Researcher: The target is an Lrp/AsnC family transcriptional regulator from Pseudomonadota: MELDRTDHRILKVLQLDGRISNRDLAERVALSPSACLKRVKRLEQTGVICRYLAELDLGRVRNSVTVFAEVTLKRHQVADFVAFEAELAAIPEVIEACQISGRFDFLVTFVCRDIDHYRELSDGLLDSGSGVSTIASNIRMKVSKAFAGYPLA

The starting design is this minibinder: GLSRLSPRQREDAKAAFLLVEELLRRWAAWRGEPPGPEEAREAYVRVISFVAGMSRDEAAEFLAEELAR

Co-folded model of the target and the binder:
Amino acid sequence: MELDRTDHRILKVLQLDGRISNRDLAERVALSPSACLKRVKRLEQTGVICRYLAELDLGRVRNSVTVFAEVTLKRHQVADFVAFEAELAAIPEVIEACQISGRFDFLVTFVCRDIDHYRELSDGLLDSGSGVSTIASNIRMKVSKAFAGYPLA
Amino acid sequence: GLSRLSPRQREDAKAAFLLVEELLRRWAAWRGEPPGPEEAREAYVRVISFVAGMSRDEAAEFLAEELAR
């Protein structure tokens, strides 16, 4: 990546305040508005900035439970991983998933109405013929530190 | 041979094809090289068959049509 210090300063601000005006952003990073806009557009076009999202306090919106599922597949061919990933894509309650190194294959984050709802979905994965061997479930109890941006210089 | 597919099955099969194409691209980027042709074909056939509710033979024919474009 060929980002300079000014690009990092822009990203540091934007990751915490995606609704900042270009004028205010330019002022914070000591650029003219036109130079700042050009840089932001390049960061968007190149995919360094992939999207803008609102962070929700979900507890104020609805009842929910978050579960971190440790998933192990029966077989480890590309088709087995891709088929599982395709199945996850069809489950809105799966908000994030990644393949990991270690004792299991995927760490999958579920947000469900309640534990019974989670059990229905996880049992469905075990029964679906998707190739899931085991699921170990870890209910998120307390959020001790929330995401507060990446550590950029 | 795919005269028996409903319009819905064709639509779902196309969506499945595009999803697998994206997933395989991500796998290739992560691994540093593409999967072998047979592994890639197996991924397409399994997902198309599952998502669009068709036999594996039908999914294989659909895949062949998509790749010929």

Where do they meet?

Modeller: Mainly along the target helix that runs from Val78 to Ala90, with loops on either side. The binder presents Leu19, Val20, Leu23 and Trp27 from its first helix, Pro35 from a loop, and Glu39, Glu42, Ala43, Arg46 and Val47 from its second helix. It has 69 residues, so any higher number belongs to the target. All the structures and binding effects here are computed predictions, not measurements.

Researcher: Should I expect Phe50 to Lys to leave binding intact, or change it?

Modeller: Change it, much for the better, by prediction. Phe50, on the second helix, has no lasting contact with the target. Lysine forms a salt bridge with the target's Glu87, rests against Ser128 and hydrogen bonds to its backbone. A flexible, positive side chain appears to suit this acidic, polar spot. We carry Lys50 forward.

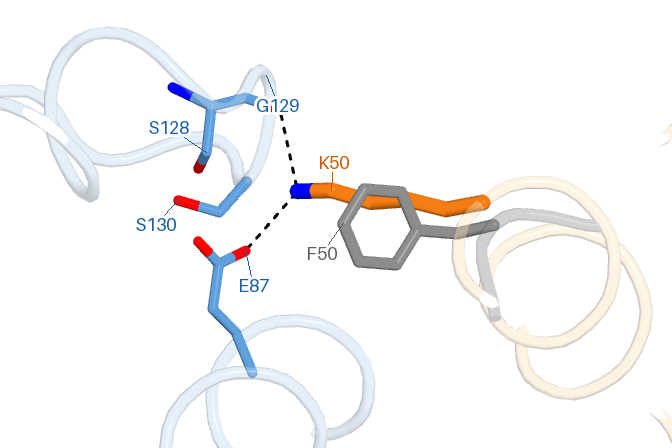
Phe50 to Lys near Glu87 and Ser128, with the old side chain gray, the new one orange and target residues blue. Each close-up shows one of several predicted models, with close polar atoms joined by dashes; the text counts only contacts that most of the models share.

Researcher: Is the Glu39 to Tyr mutant a downgrade from the best design so far?

Modeller: Yes, a large predicted downgrade. Glu39, on the second helix, lies against the target's Val78. Tyrosine only grazes Gln77, Val78 and Ala79, and the binder's Leu19 loses contact with Ala89. The neutral ring seems a poor substitute for the acid, so Glu39 stays.

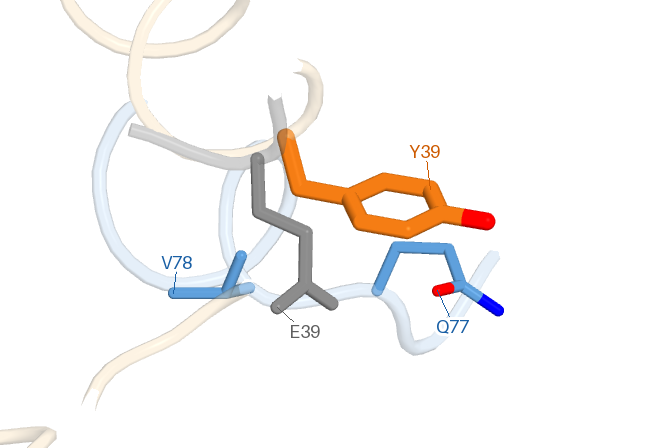
Glu39 to Tyr, with the target's Gln77 and Val78.

Researcher: I'm tempted to drop Trp27 to Ile. Would I miss a better binder?

Modeller: No, drop it; predicted binding falls sharply. In the best design so far, Trp27 reaches from the first helix to the target's Phe81. The mutant has no reliable placement on the target, so I can only infer that isoleucine is too small to replace the broad indole ring.

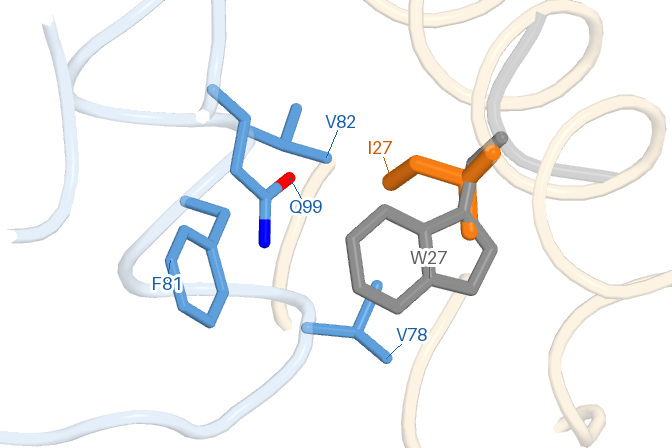
Trp27 to Ile, laid onto the earlier design's pose, with the target's Val78, Phe81, Val82 and Gln99.

Researcher: Does Leu19 to Tyr alter binding or leave it alone?

Modeller: It is expected to weaken it greatly. Leu19, on the first helix, sits against the target's Ala86 and Ala89, and with tyrosine the complex has no dependable arrangement. Alanines leave a shallow nonpolar surface, which probably accommodates leucine better than a rigid ring.

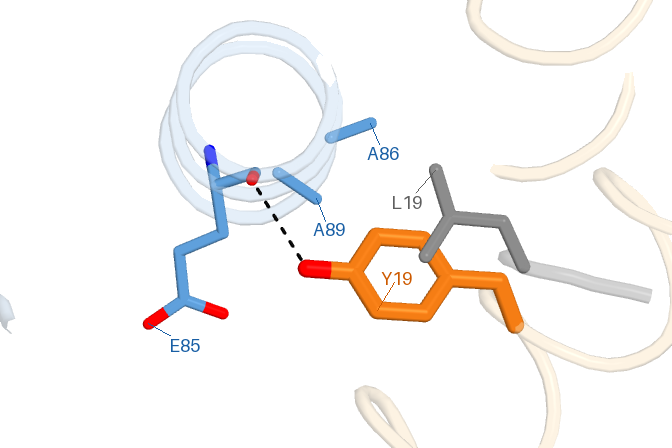
Leu19 to Tyr, with the target's Glu85, Ala86 and Ala89.

Researcher: Should I count Ala29 to Glu as a step down?

Modeller: No, the prediction is essentially a sideways move. Neither residue at this first-helix position keeps in touch with the target, which probably explains why the charge is tolerated. The neighbouring Trp30 gains contact with the target's Gln99, to no evident benefit. We keep Ala29.

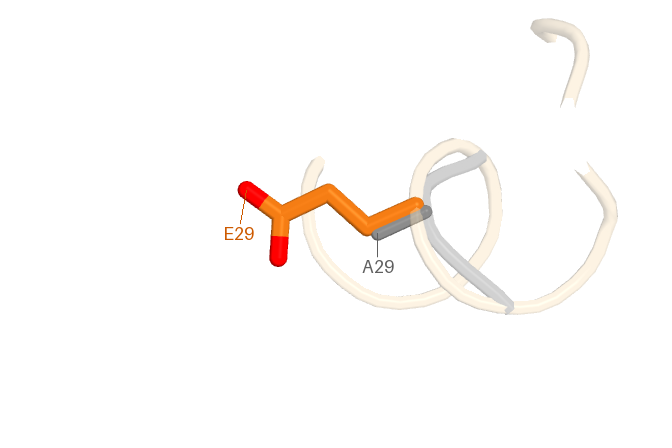
Ala29 to Glu, with no target residue close enough to be drawn.

Researcher: If I skip Glu39 to Asp, am I passing up a better binder?

Modeller: No, it is predicted to bind about the same. Aspartate is shorter, but keeps the negative charge and still rests on the target's Val78. The binder's Trp27 loses contact with Phe81 at no apparent cost. Either acid seems to serve in this design, and Glu39 remains.

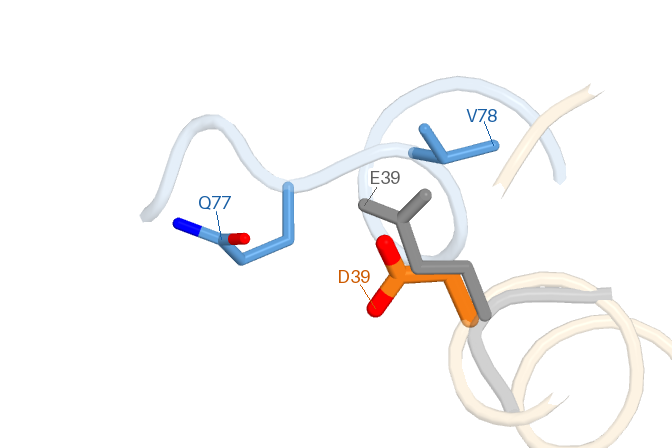
Glu39 to Asp, with the target's Gln77 and Val78.

Researcher: Would Val47 to Phe together with Lys50 to Ser leave binding intact?

Modeller: No, the modelled binding is far worse. Val47, on the second helix, lies against the target's Ala83 and Ala86, while Lys50 holds Glu87 and Ser128. The mutant has no convincing bound structure. Phenylalanine may crowd the alanines, and serine cannot form a salt bridge, but I can't apportion the loss between them.

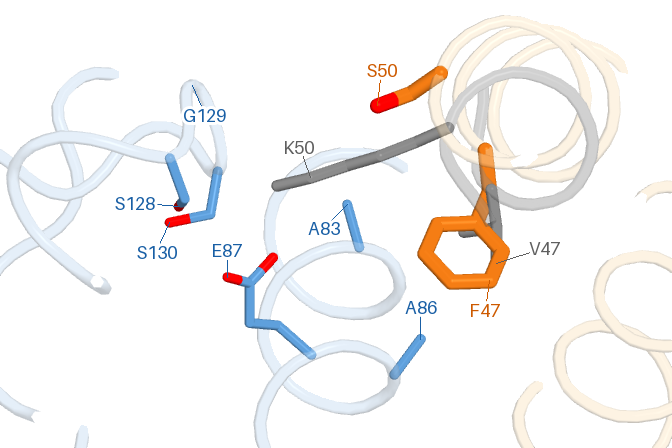
Val47 to Phe and Lys50 to Ser, with the target's Ala83, Ala86, Glu87 and Ser128.

Researcher: Is Leu19 to Phe a downgrade?

Modeller: Yes, a severe one in the prediction. Leucine's fit against the target's Ala86 and Ala89 gives way to a complex that cannot be placed with confidence. Phenylalanine lacks tyrosine's hydroxyl yet fares badly too, which suggests the ring itself is unwelcome.

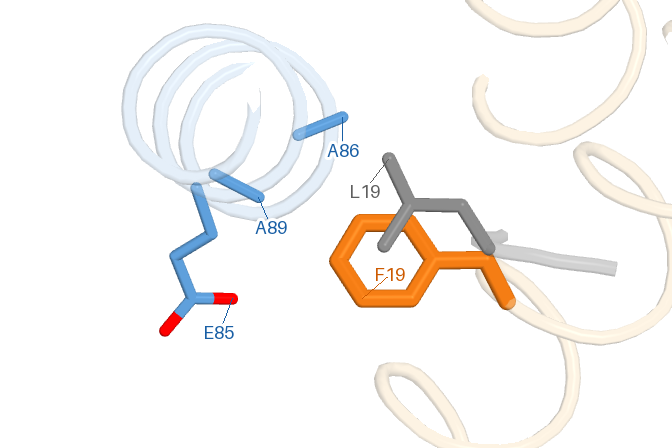
Leu19 to Phe, with the target's Glu85, Ala86 and Ala89.

Researcher: Would leaving out Ala43 to Gly cost me a better binder?

Modeller: No, predicted binding declines. Ala43, on the second helix, nestles against the target's Ala79 and Val82, whereas glycine hardly reaches Ala79. New contacts from the binder's Leu24 to Val82 and Trp30 to Gln99 don't compensate. The methyl group probably fills a small space, and glycine may also loosen the helix.

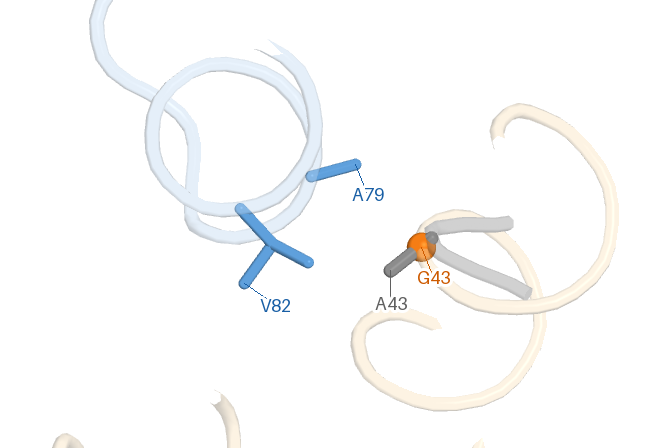
Ala43 to Gly, with the target's Ala79 and Val82.

Researcher: What should I expect from Gly36 to Pro with Val51 to Leu: the same binding, or a difference?

Modeller: A difference, for the better, as computed. Gly36, in the loop, has no steady contact, and proline just brushes the target's Val78. Position 51, on the second helix, makes no lasting contact either way. Elsewhere, Glu39 gains contact with Gln77 and a hydrogen bond to the backbone of Ala79, while Trp27, Pro35 and Arg46 lose contact with Phe81, Val78 and Ala83 respectively. Proline might stiffen the loop and position Glu39, but neither change is isolated. Both go forward.

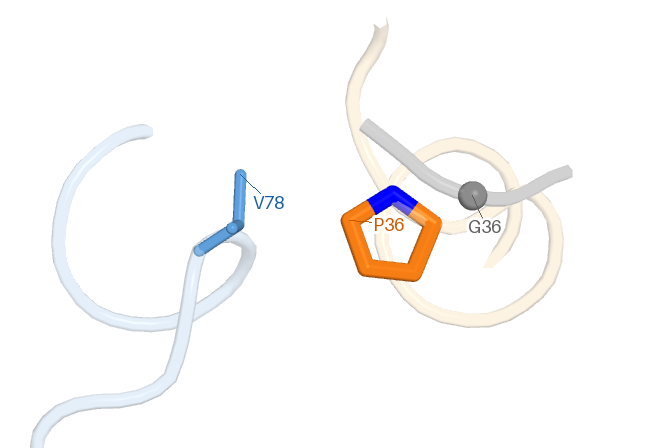
Gly36 to Pro, with the target's Val78.

Researcher: Does Leu19 to Gln with Glu39 to Asp fall below the best design so far?

Modeller: Yes, far below, in predicted binding. Glutamine touches the target's Ala86 and hydrogen bonds to its backbone, but loses leucine's contact with Ala89. Aspartate keeps Val78 but gives up Gln77 and the hydrogen bond to Ala79, while the binder's Pro35 regains Val78. Aspartate was harmless earlier, but that design lacked the Ala79 bond, so I can't blame glutamine alone.

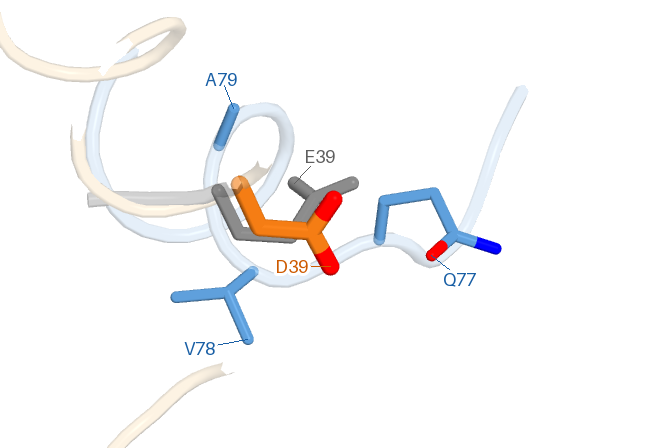
Glu39 to Asp, with the target's Gln77, Val78 and Ala79.

Researcher: Suppose I set aside Arg46 to Tyr with Lys50 to Arg. Do I miss an improvement?

Modeller: No, expect much weaker binding. Arg46, on the second helix, forms a salt bridge with the target's Asp80, despite the like charge of Arg75 nearby. Tyrosine trades that for contact with Ala83 and a hydrogen bond to the Gly129 backbone. Arg50 retains the Glu87 salt bridge and adds contact and a backbone hydrogen bond with Ser128, while Glu39 loses its bond to Ala79. Losing the Asp80 pairing is a plausible cause, though the two changes aren't separated.

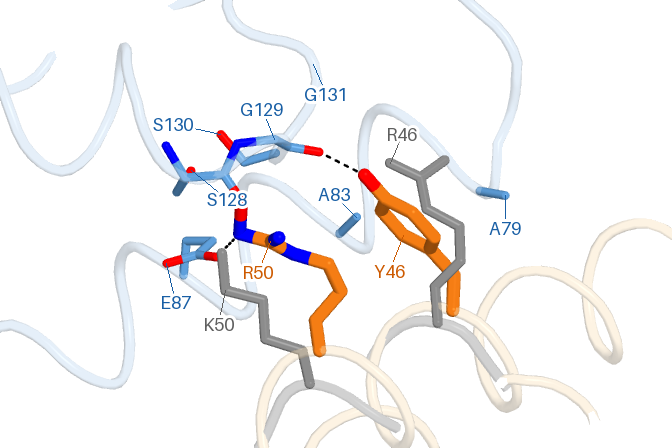
Arg46 to Tyr and Lys50 to Arg, with the target's Ala83, Glu87, Ser128 and Gly129.

Researcher: Will binding stay as it is with Leu23 to Ala, or shift?

Modeller: It is predicted to shift for the better. Leu23, on the first helix, touches the target's Val82, Glu85 and Ala86, and alanine keeps only Ala86. But Leu19 now reaches Ala90, and Leu24 and Trp27 both meet Val82, although Glu39 loses Gln77. I infer that the smaller side chain lets its neighbours settle closer to the target helix. Ala23 joins the best design so far.

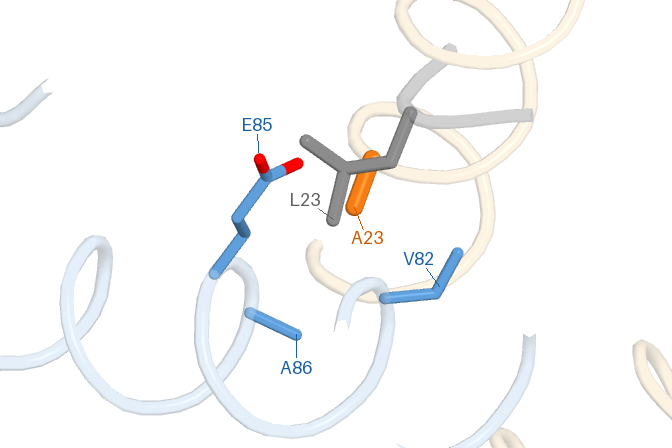
Leu23 to Ala, with the target's Val82, Glu85 and Ala86.

Researcher: Should Glu39 to Val be considered a downgrade?

Modeller: Yes, the computed loss is large. Valine touches the target's Val78 and Ala79, as glutamate does, but its side chain cannot hydrogen bond to the Ala79 backbone. The binder's Ala43 also loses contact with Ala79. Nonpolar contact alone appears insufficient here.

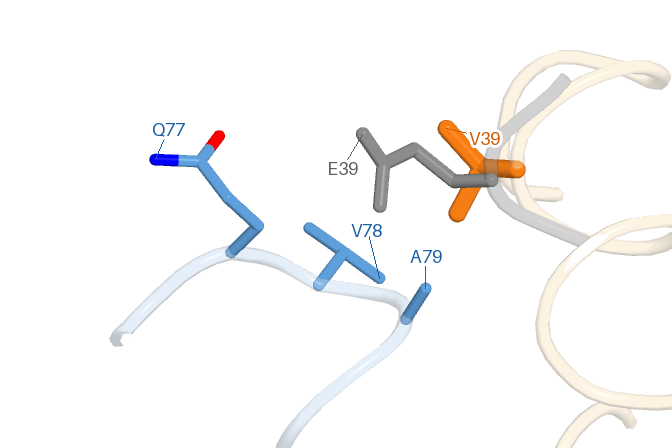
Glu39 to Val, with the target's Gln77, Val78 and Ala79.

Researcher: I'm inclined to omit Glu39 to Tyr with Val47 to Ile. Would a better binder go with it?

Modeller: No, it is predicted to bind far worse. Glu39 holds the target's Val78 and Ala79, and Val47 meets Ala83 and Ala86, but the mutant finds no trustworthy position. Tyrosine alone was very damaging earlier and may account for this, so we learn little about isoleucine.

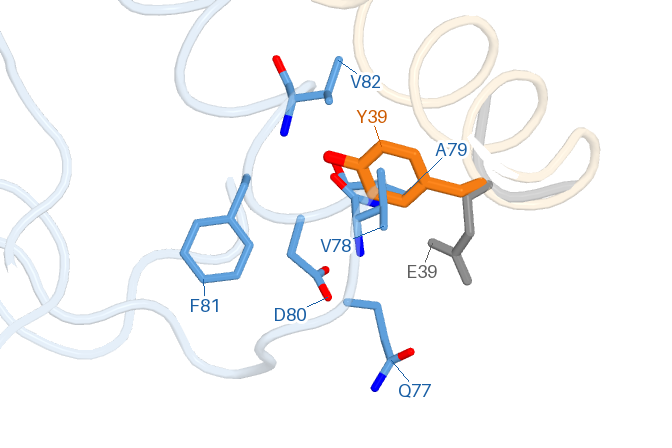
Glu39 to Tyr, laid onto the earlier design's pose, with the target's Gln77, Val78, Ala79 and Asp80.

Researcher: Does Lys50 to Glu preserve binding, or change it?

Modeller: It changes it, much for the worse in the prediction. Lys50 now pairs with the target's Glu87 and hydrogen bonds to the Gly124 backbone. Glutamate instead touches Ser128 and bonds to the Gly129 backbone. The new contacts apparently can't offset losing the salt bridge and bringing a negative charge near Glu87.

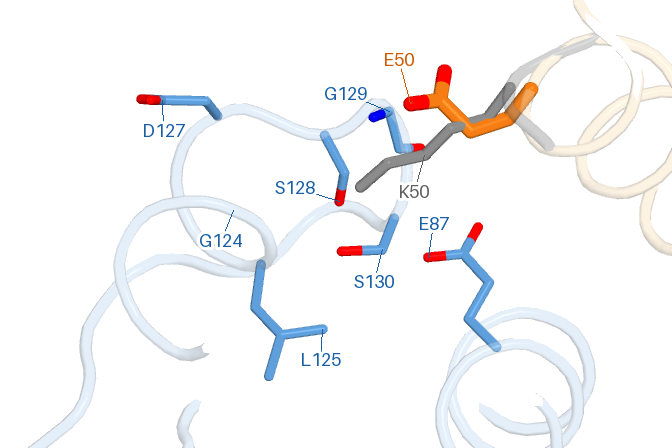
Lys50 to Glu, with the target's Glu87, Gly124, Ser128 and Gly129.

Researcher: Is Glu39 to Asn a step back from the best design so far?

Modeller: Yes, a long step back in expected binding. Asparagine keeps the target's Val78 but loses both the contact and the hydrogen bond with Ala79. Only aspartate, in an earlier design, has matched glutamate, so charge may matter. Ala79 is near the start of its helix, where an acid can interact favorably with exposed backbone NH groups.

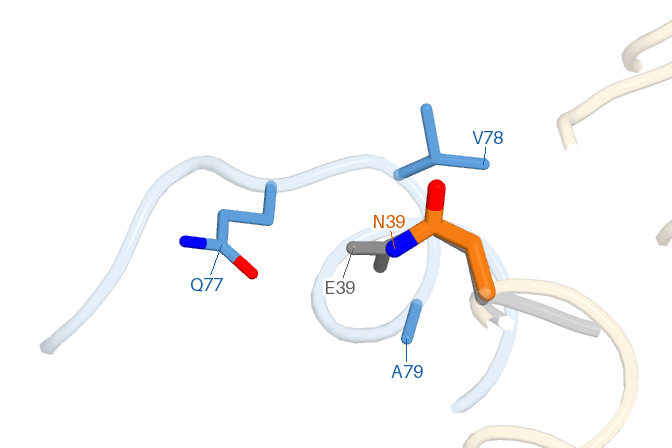
Glu39 to Asn, with the target's Gln77, Val78 and Ala79.

Researcher: Which design comes out best overall?

Modeller: The one combining Leu23 to Ala, Gly36 to Pro, Phe50 to Lys and Val51 to Leu. It is predicted to bind far better than the starting design, with a confidently modelled interface: GLSRLSPRQREDAKAAFLLVEEALRRWAAWRGEPPPPEEAREAYVRVISKLAGMSRDEAAEFLAEELAR

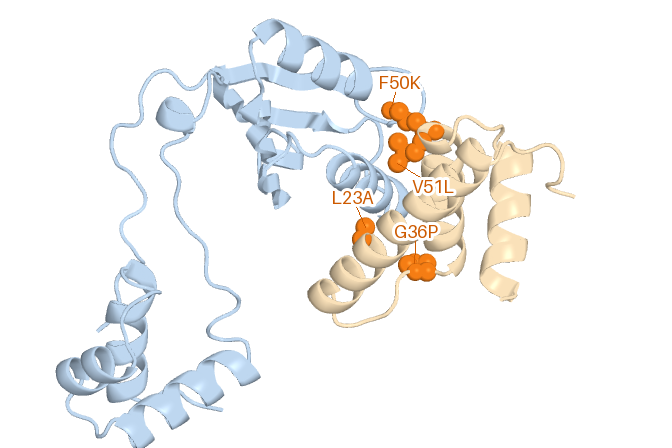
The whole final complex, with the target pale blue, the binder pale orange and side chains that differ from the start as orange spheres.

Researcher: So what does this target want from a binder?

Modeller: The predictions favor a close nonpolar fit along its helix, flanked by charged side chains. On the binder's first helix, that means Leu19 against Ala86, Ala89 and Ala90, Val20 and a small Ala23 against Ala86, and Leu24 and a large Trp27 against Val82. On the second, Ala43 and Val47 cover Ala79, Val82, Ala83 and Ala86. Around these, they favor Glu39 at the Ala79 backbone, Arg46 facing Asp80, and Lys50 facing Glu87. Pro36 and Leu51 are supported only as a pair.

They argue against aromatic rings at 19, returning to leucine at 23, shrinking Trp27 to isoleucine or Ala43 to glycine, uncharged residues at 39, and an acid at 50.